A glutamine on a helix of the target, a MarR family transcriptional regulator, sits where two loops of a nanobody binder meet. Around it, the site takes in two helices and a strand near the target's N-terminus. All structures and outcomes here come from computed models of the complex, not from measurement.

Target sequence: MKELKLKRVYLPAAATDGYRILVDRLWPRGLKKEEAAIDLWDKQLAPSTELRKWFAHVPDRFPEFARRYAAELRGNAALAGLAAELGRHEVVTLLFSARDEQHNNAVVLAQVLHDVLAK

Starting nanobody: EVQLVESGGGVVQPGGSLRLSCAASGFTIDYNTMYWYRQAAGIERELIASIDVLGIPDYVKSVKGRFTISRDNSENTMYLQMNSLRAEDTGLYYCATYALDPDEQVIPKHWGQGTLVTVSS

The two are predicted to dock like this:
């Protein structure tokens, strides 16, 4: 893998996205699966429902969200499998539905995946 | 602009100690895994230590037990304490991180300039 990108899932798919992975637990509202151009929907690594509801996309909560989500990921057996999948592609784009493009689950997941792949 | 600036390199004798610093600007290190790499002459950069957002360190075998990575989020700075230095530890030491570039929606790797550590008698 040469590049890991983040993109709101509602933006049009582009060839430059490479392998497209949806990393939300819930399917994006209003998006048809046959039109989404999603290569993988990885619900197993999404934040727990409890953590997602607590965070509620409140930016002031992002530091604690990041710590709690990183801890959930560290204990999640599926993490190694997703990291291996990333290694099969030159470009991977993590897709998310959140409006805040800087304070969301995909940002935290990308950090953890880079850490796994760096080792 | 994301910037990483290493300092604390120098010349030491075998068995000596050095403390490297990596000062970050343009982002806060709180939500980023931070890395130390080193590069000996004629060799590609190698990862030697990392510290994640939880403060959990990881080390390669060649430095484990001798080097300690740490972070001070209030100073936005990462450290590498290097003890029991050996000649094979000689090289340029770089800090690195993956930080979001919001203009391009990518998480590229950012490098510092490097700080030179020379271990010689």
């Amino acid at each position: 893998m040469k590049e890991l990108k983040l993109k709101r899932v509602y933006l049009p798919a582009a060839a430059t996205d490479g392998y497209r992975i949806l990393v939300d637990r819930l399917w994006p509202r209003g998006l048809k699966k046959e039109e989404a151009a999603i290569d993988l929907w990885d619900k197993q690594l999404a934040p727990s429902t409890e953590l997602r509801k607590w965070f509620a996309h409140v930016p002031d909560r992002f530091p604690e969200f990041a710590r709690r989500y990183a801890a959930e990921l560290r204990g999640n057996a599926a993490l190694a499998g997703l990291a291996a999948e990333l290694g099969r592609h030159e470009v991977v784009t993590l897709l998310f539905s959140a409006r805040d493009e800087q304070h969301n689950n995909a940002v935290v997941l990308a950090q953890v995946l880079h850490d796994v792949l760096a080792k | 602009e994301v910037q990483l600036v290493e300092s604390g390199g120098g010349v030491v004798q075998p068995g000596g100690s050095l403390r490297l610093s990596c000062a970050a600007s343009g982002f806060t290190i709180d939500y980023n895994t931070m890395y130390w790499y080193r590069q000996a002459a004629g060799i590609e950069r190698e990862l030697i230590a990392s510290i994640d957002v939880l403060g959990i360190p990881d080390y390669v075998k060649s430095v484990k037990g001798r080097f300690t990575i740490s972070r001070d989020n209030s100073e936005n700075t990462m450290y590498l304490q290097m003890n029991s230095l050996r000649a094979e530890d000689t090289g340029l030491y770089y800090c690195a991180t993956y930080a979001l570039d919001p203009d391009e929606q990518v998480i590229p790797k950012h490098w510092g300039q490097g700080t030179l550590v020379t271990v010689s008698s």

Numbering is sequential along each chain, not by an antibody scheme. The binder's CDR1 and CDR3 loops contact that glutamine, Gln111. CDR2 lies along the target helix bearing Ala70 and Arg74, and CDR3 also pairs with the backbone of target Leu4 and Leu6. Every swap is made in the binder, on the best design so far, called the parent sequence.

## Mutant 1

Thr33Gln with Tyr35Asn scores far below the parent sequence. Thr33 in CDR1 normally makes a backbone hydrogen bond to target Gln111 and rests against Asp115, while Tyr35 grazes the same helix. The mutant has no reliable placement, so neither swap can be singled out.

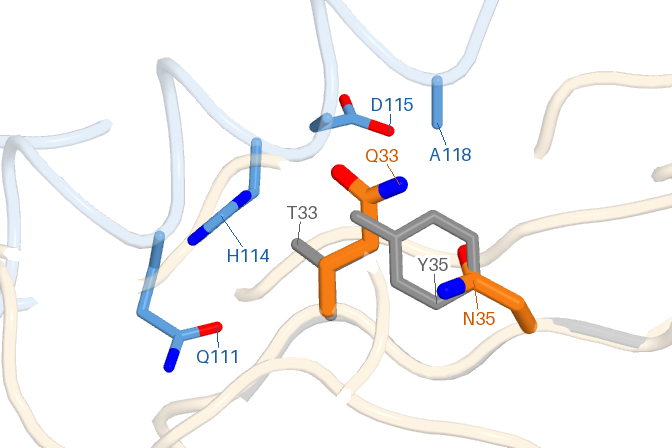
Thr33Gln and Tyr35Asn overlaid on the parent pose, with old side chains gray, new ones orange, and target Gln111, His114, Asp115 and Ala118 blue. In every panel, a dashed line is a polar contact in that particular model; the text goes by what most predictions agree on, which may be fewer bonds.

## Mutant 2

Ile107Val is predicted to bind better. This CDR3 residue keeps its backbone hydrogen bonds with target Leu4 and His114 and its contact with Leu6, but now leans on His114 instead of Ala110. The shorter side chain may fit more easily between strand and helix. Binder Ser50 also gains a hydrogen bond to target Lys119. Val107 joins the parent sequence.

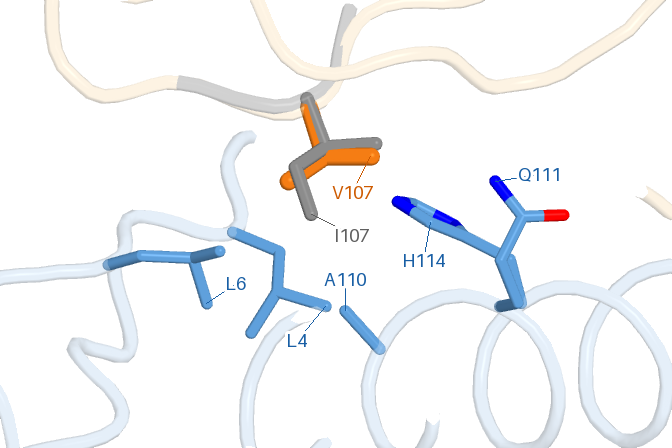
Ile107Val among target Leu4, Leu6, Ala110 and His114.

## Mutant 3

Together, Val53Ile and Tyr98Ser are expected to hurt badly. Val53 in CDR2 only brushes target Ala66, Arg67 and Ala70, whereas Tyr98 in CDR3 lies against His114 and has a backbone hydrogen bond to Gln111. No dependable complex emerges, possibly because the aromatic ring is lost.

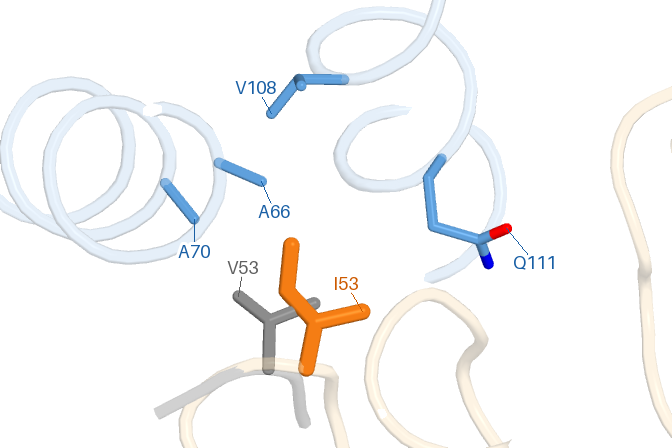
Val53Ile near target Ala66, Ala70, Val108 and Gln111.

## Mutant 4

The combination of Ile56Trp, Tyr98Leu and Val106Tyr comes out far behind in the prediction. In the parent sequence, Ile56 touches target Arg74, and Val106 touches Glu3 and Lys5. Both grow bulkier as the ring at 98 disappears, and the binder's position becomes too uncertain to trace a cause.

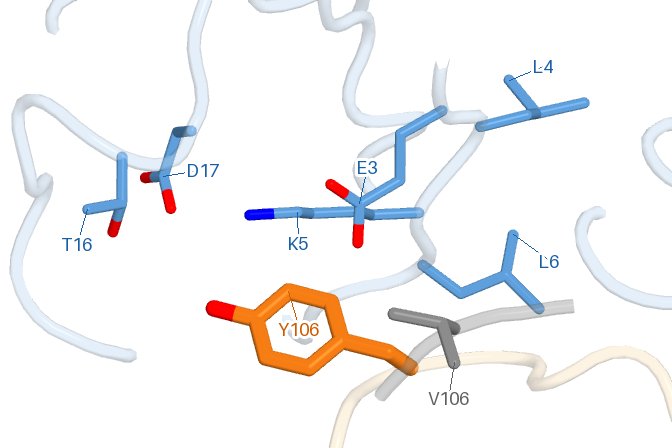
Val106Tyr beside target Glu3, Leu4, Lys5 and Leu6.

## Mutant 5

Leu54Tyr, Tyr98Asn and Leu100Gly are predicted to diminish binding greatly. Leu54 ordinarily covers target Arg67, Ala70 and Ala71, and Leu100 meets Leu6 and Gln102. Glycine removes a packing side chain and may loosen CDR3, but there is no trustworthy pose to check this against.

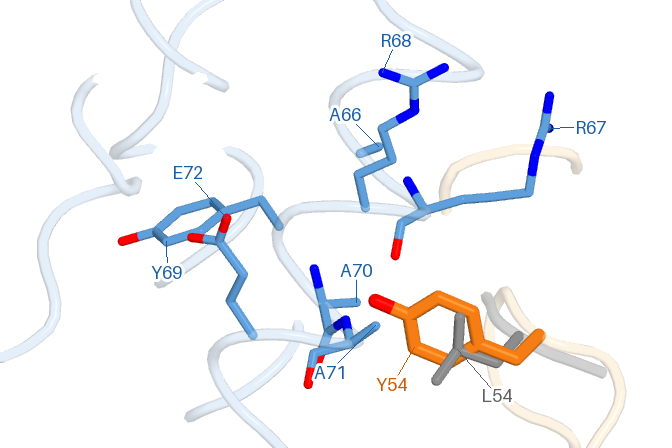
Leu54Tyr overlaid on the parent pose, along target Ala66 to Glu72.

## Mutant 6

Leu54Met scores below the parent sequence. Methionine keeps target Arg67 and Ala71 but trades Ala70 for Arg74. Meanwhile binder Ile56 loses Arg74, and binder Asn32 loses Gln111. The longer chain may displace its neighbour at the arginine while covering the flat alanine patch less well.

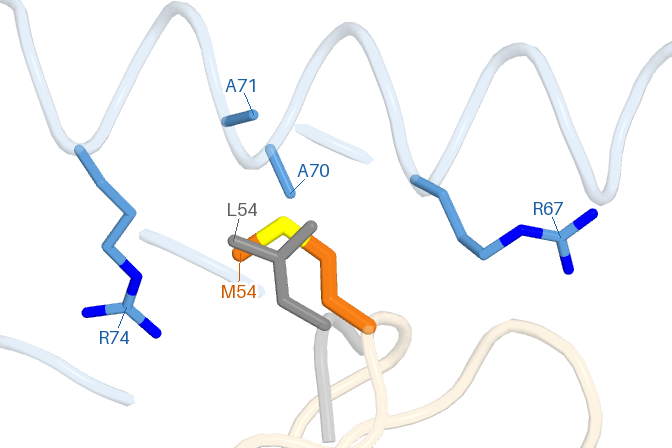
Leu54Met with target Arg67, Ala70, Ala71 and Arg74.

## Mutant 7

With Tyr31Met, Asp58Tyr and Tyr98Thr, the nanobody is predicted to bind far worse. The swaps remove the ring against target Phe62 and Ala66, the charge paired with Lys119, and the ring against His114. Any of these losses could explain why no convincing pose is found.

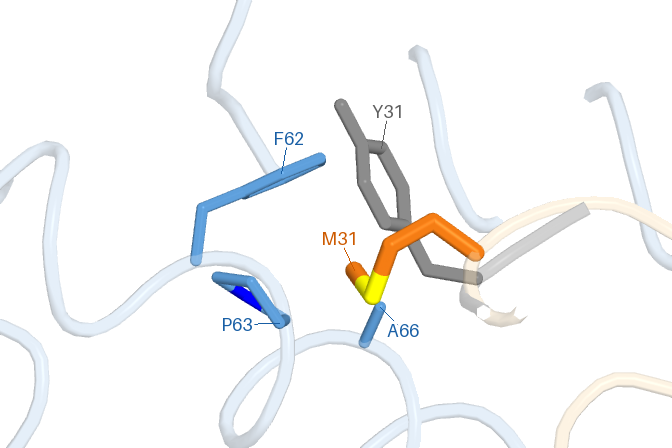
Tyr31Met overlaid on the parent pose, by target Phe62, Pro63 and Ala66.

## Mutant 8

Val106Trp is expected to hurt. Tryptophan touches the same target residues as valine, Glu3 and Lys5, so its bulk finds no new partner. Binder Thr33 also loses its backbone hydrogen bond to target Gln111, suggesting a disturbance that spreads beyond CDR3.

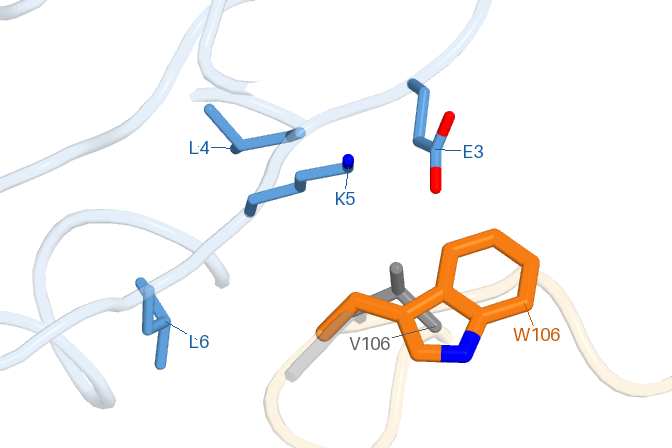
Val106Trp beside target Glu3, Leu4, Lys5 and Leu6.

## Mutant 9

Thr33Tyr plus Tyr98Gln scores far below the parent sequence. Both original residues make backbone hydrogen bonds to target Gln111, and they rest on Asp115 and His114 respectively. The mutant cannot be placed reliably; crowding at 33 and lost packing at 98 are both plausible causes.

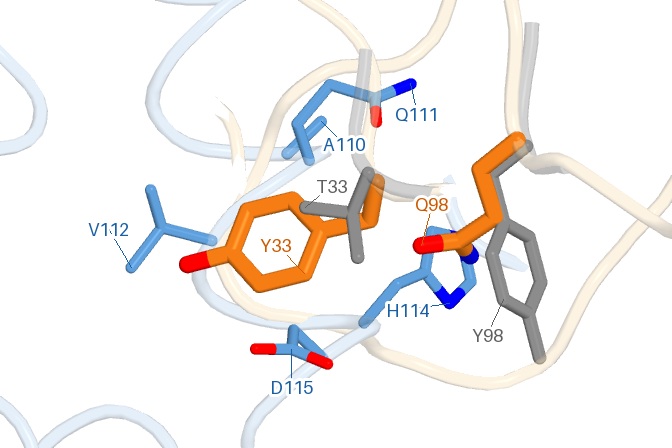
Thr33Tyr and Tyr98Gln overlaid on the parent pose, facing target Gln111, His114 and Asp115.

## Mutant 10

Ala99Asp is predicted to diminish binding sharply. Ala99 in CDR3 only grazes target Gln111, so lost contacts hardly explain the absence of a credible complex. A carboxylate may be costly to bury here, or it may reshape the loop.

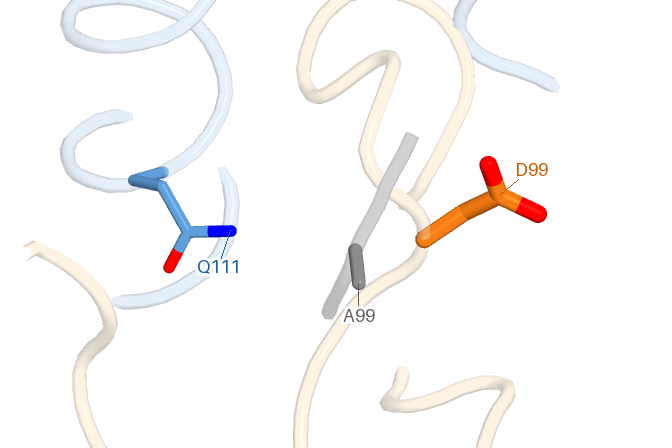
Ala99Asp overlaid on the parent pose, near target Gln111.

## Mutant 11

Asp30Val with Gln105Val comes out far behind in the prediction. Position 30 has no steady target contact in either form, and 105 keeps its backbone pairing with target Leu6. The losses lie elsewhere: binder Tyr31 leaves Ala66, Ile56 leaves Arg74, and Tyr35 loses a hydrogen bond to Asp115. Binder Asp52 also ends up near that like-charged target aspartate. Contacts at the swapped positions do not explain this rearrangement.

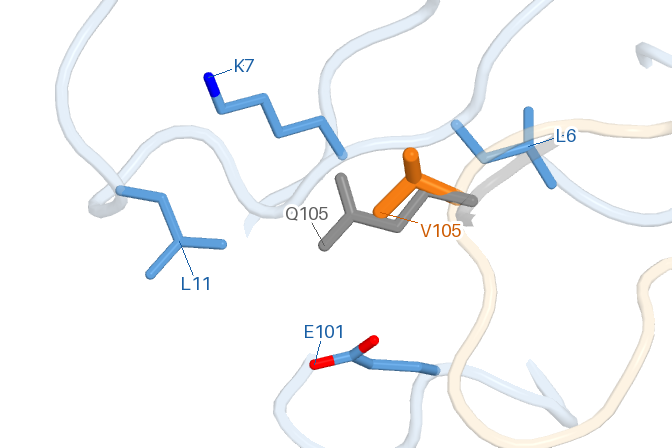
Gln105Val with target Leu6, Lys7, Leu11 and Glu101.

## Mutant 12

Leu54Ile with Gln105Met is predicted to boost binding. Ile54 stays on target Ala70 and Ala71 while releasing Arg67. Met105 retains the backbone pairing with target Leu6 and adds packing against Leu6, Phe96 and Glu101. A flexible, nonpolar chain plausibly suits that partly hydrophobic patch, though the two effects cannot be separated. Both swaps are carried forward.

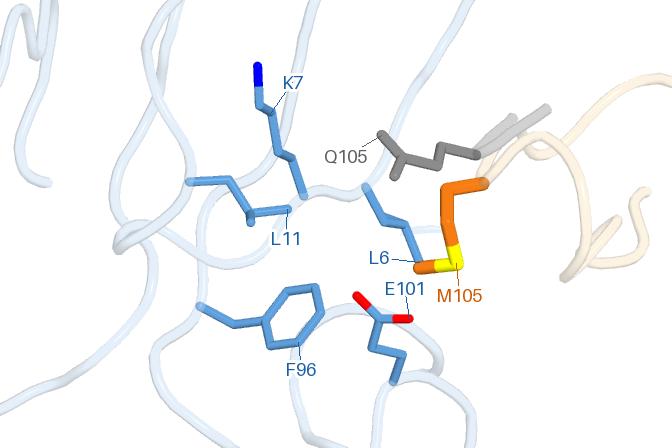
Gln105Met with target Leu6, Phe96 and Glu101.

## Mutant 13

Asn32Ser, Val53Ile and Pro102Val together score above the parent sequence. Ser32 has less contact with target Gln111 than asparagine does, Ile53 stays on Ala66 and Ala70, and Val102 stays on Gln102. Binder framework residue Leu47 gains contact with target Lys119. These modest changes identify no single cause, and all three swaps are kept. The tolerance of Ile53 here points toward Tyr98Ser as the trouble in mutant 3.

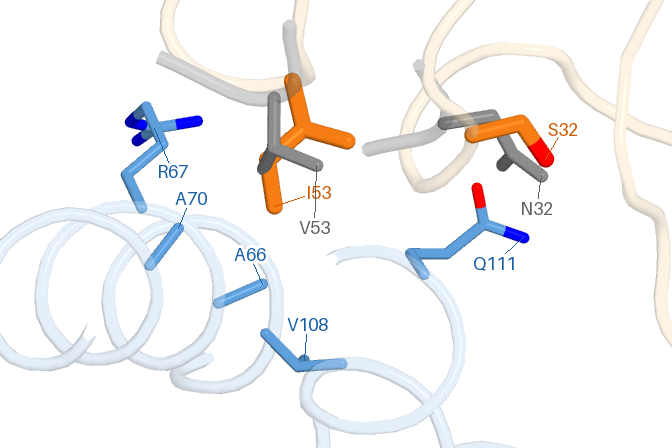
Val53Ile and Asn32Ser near target Ala66, Ala70 and Gln111.

## Mutant 14

Ile54Trp is predicted to bind much worse. Like methionine earlier, tryptophan contacts target Arg67, Ala71 and Arg74 but leaves Ala70. Binder Thr33 trades its backbone hydrogen bond to Gln111 for a hydrogen bond to Asp115, Tyr35 shifts its packing from Asp115 to Ala118, and Leu47 loses Lys119. The large ring seems to push the binder out of register.

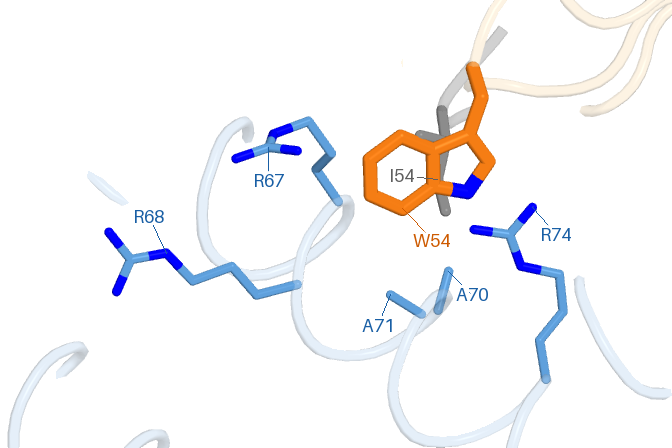
Ile54Trp against target Arg67, Ala70, Ala71 and Arg74.

## Mutant 15

Thr33Arg is expected to hurt severely. Threonine's backbone hydrogen bond to target Gln111 gives way to a complex with no well-defined arrangement. Although target Asp115 offers an opposite charge nearby, there is probably too little room for arginine, in keeping with the earlier mutants carrying glutamine or tyrosine here.

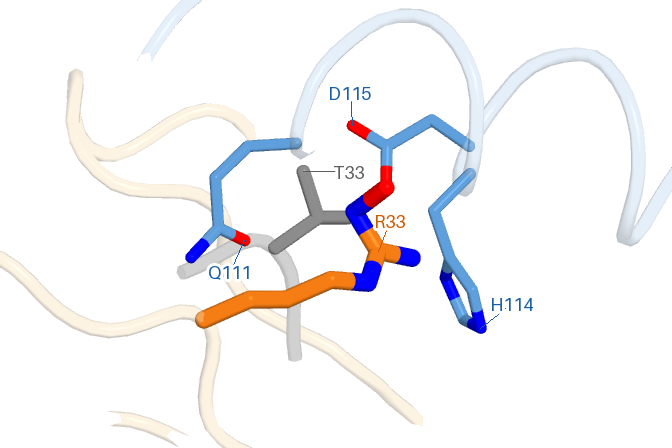
Thr33Arg near target Gln111, His114 and Asp115.

## Mutant 16

Tyr31Trp comes out behind in the prediction. The new ring keeps target Phe62 and Pro63 but loses Ala66, while binder Tyr35 gains contact with Ala118. Tyrosine's shape appears to span this stretch of helix better.

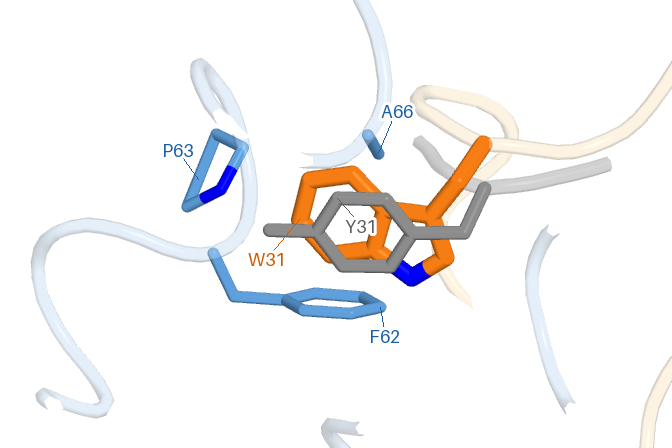
Tyr31Trp beside target Phe62, Pro63 and Ala66.

## Mutant 17

Tyr31Ala paired with Tyr98Met scores far below the parent sequence. Ala31 loses target Ala66 and gains a backbone hydrogen bond to Gln111, while Met98 touches Gln111 and His114 without the former hydrogen bond. The binder shifts, bringing Ile53 and Leu100 onto Gln111 but taking Leu47 and Ser50 off target Lys119. Extra contact at the glutamine apparently cannot make up for the losses.

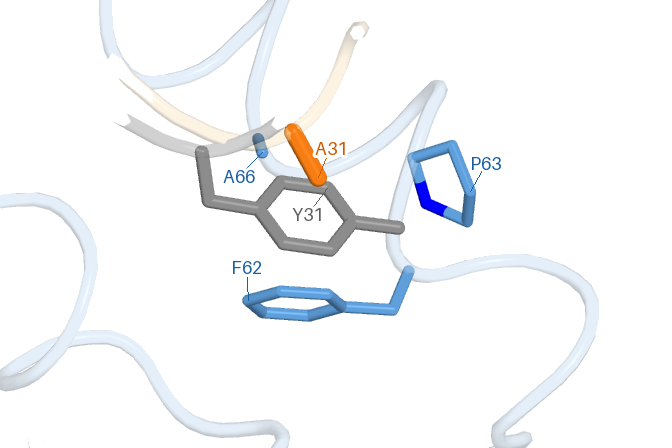
Tyr31Ala beside target Phe62, Pro63 and Ala66.

## Final design

The best design is mutant 13, which carries Asn32Ser, Val53Ile, Leu54Ile, Pro102Val, Gln105Met and Ile107Val. It is predicted to bind far better than the starting nanobody, with a confidently modelled interface.

Final sequence: EVQLVESGGGVVQPGGSLRLSCAASGFTIDYSTMYWYRQAAGIERELIASIDIIGIPDYVKSVKGRFTISRDNSENTMYLQMNSLRAEDTGLYYCATYALDVDEMVVPKHWGQGTLVTVSS

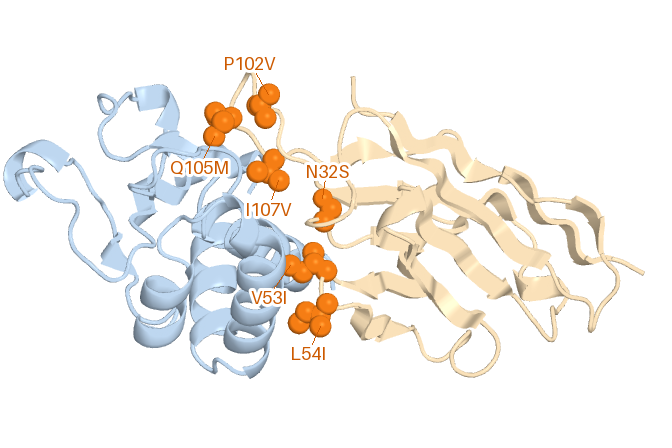
The final complex, with the target pale blue, the binder pale orange, and side chains that differ from the start as orange spheres.

## What the target wants

Along the target strand, the predictions favor backbone pairing from binder positions 105 and 107, with compact valines at 106 and 107. Methionine at 105 reaches target Leu6 and Phe96, although its gain is shared with Ile54. Over target Ala66, Ala70 and Ala71, they favor branched aliphatic side chains at 53 and 54, with Tyr31 extending the cover to Phe62 and Pro63.

Around target Gln111 and His114, the favored binder residues are the small Thr33 and Ala99 and the aromatic Tyr98. Every mutant lacking that tyrosine falls far behind, though none changes it alone. The best model also keeps polar links from binder to target: Asp52 to Arg74, Asp58 and Ser50 to Lys119, and Tyr35 to Asp115.

The predictions argue against large side chains at 33, aspartate at 99, methionine or tryptophan at 54, tryptophan at 31 or 106, and valines at 30 and 105 together. Across this site, they favor a close fit over added bulk.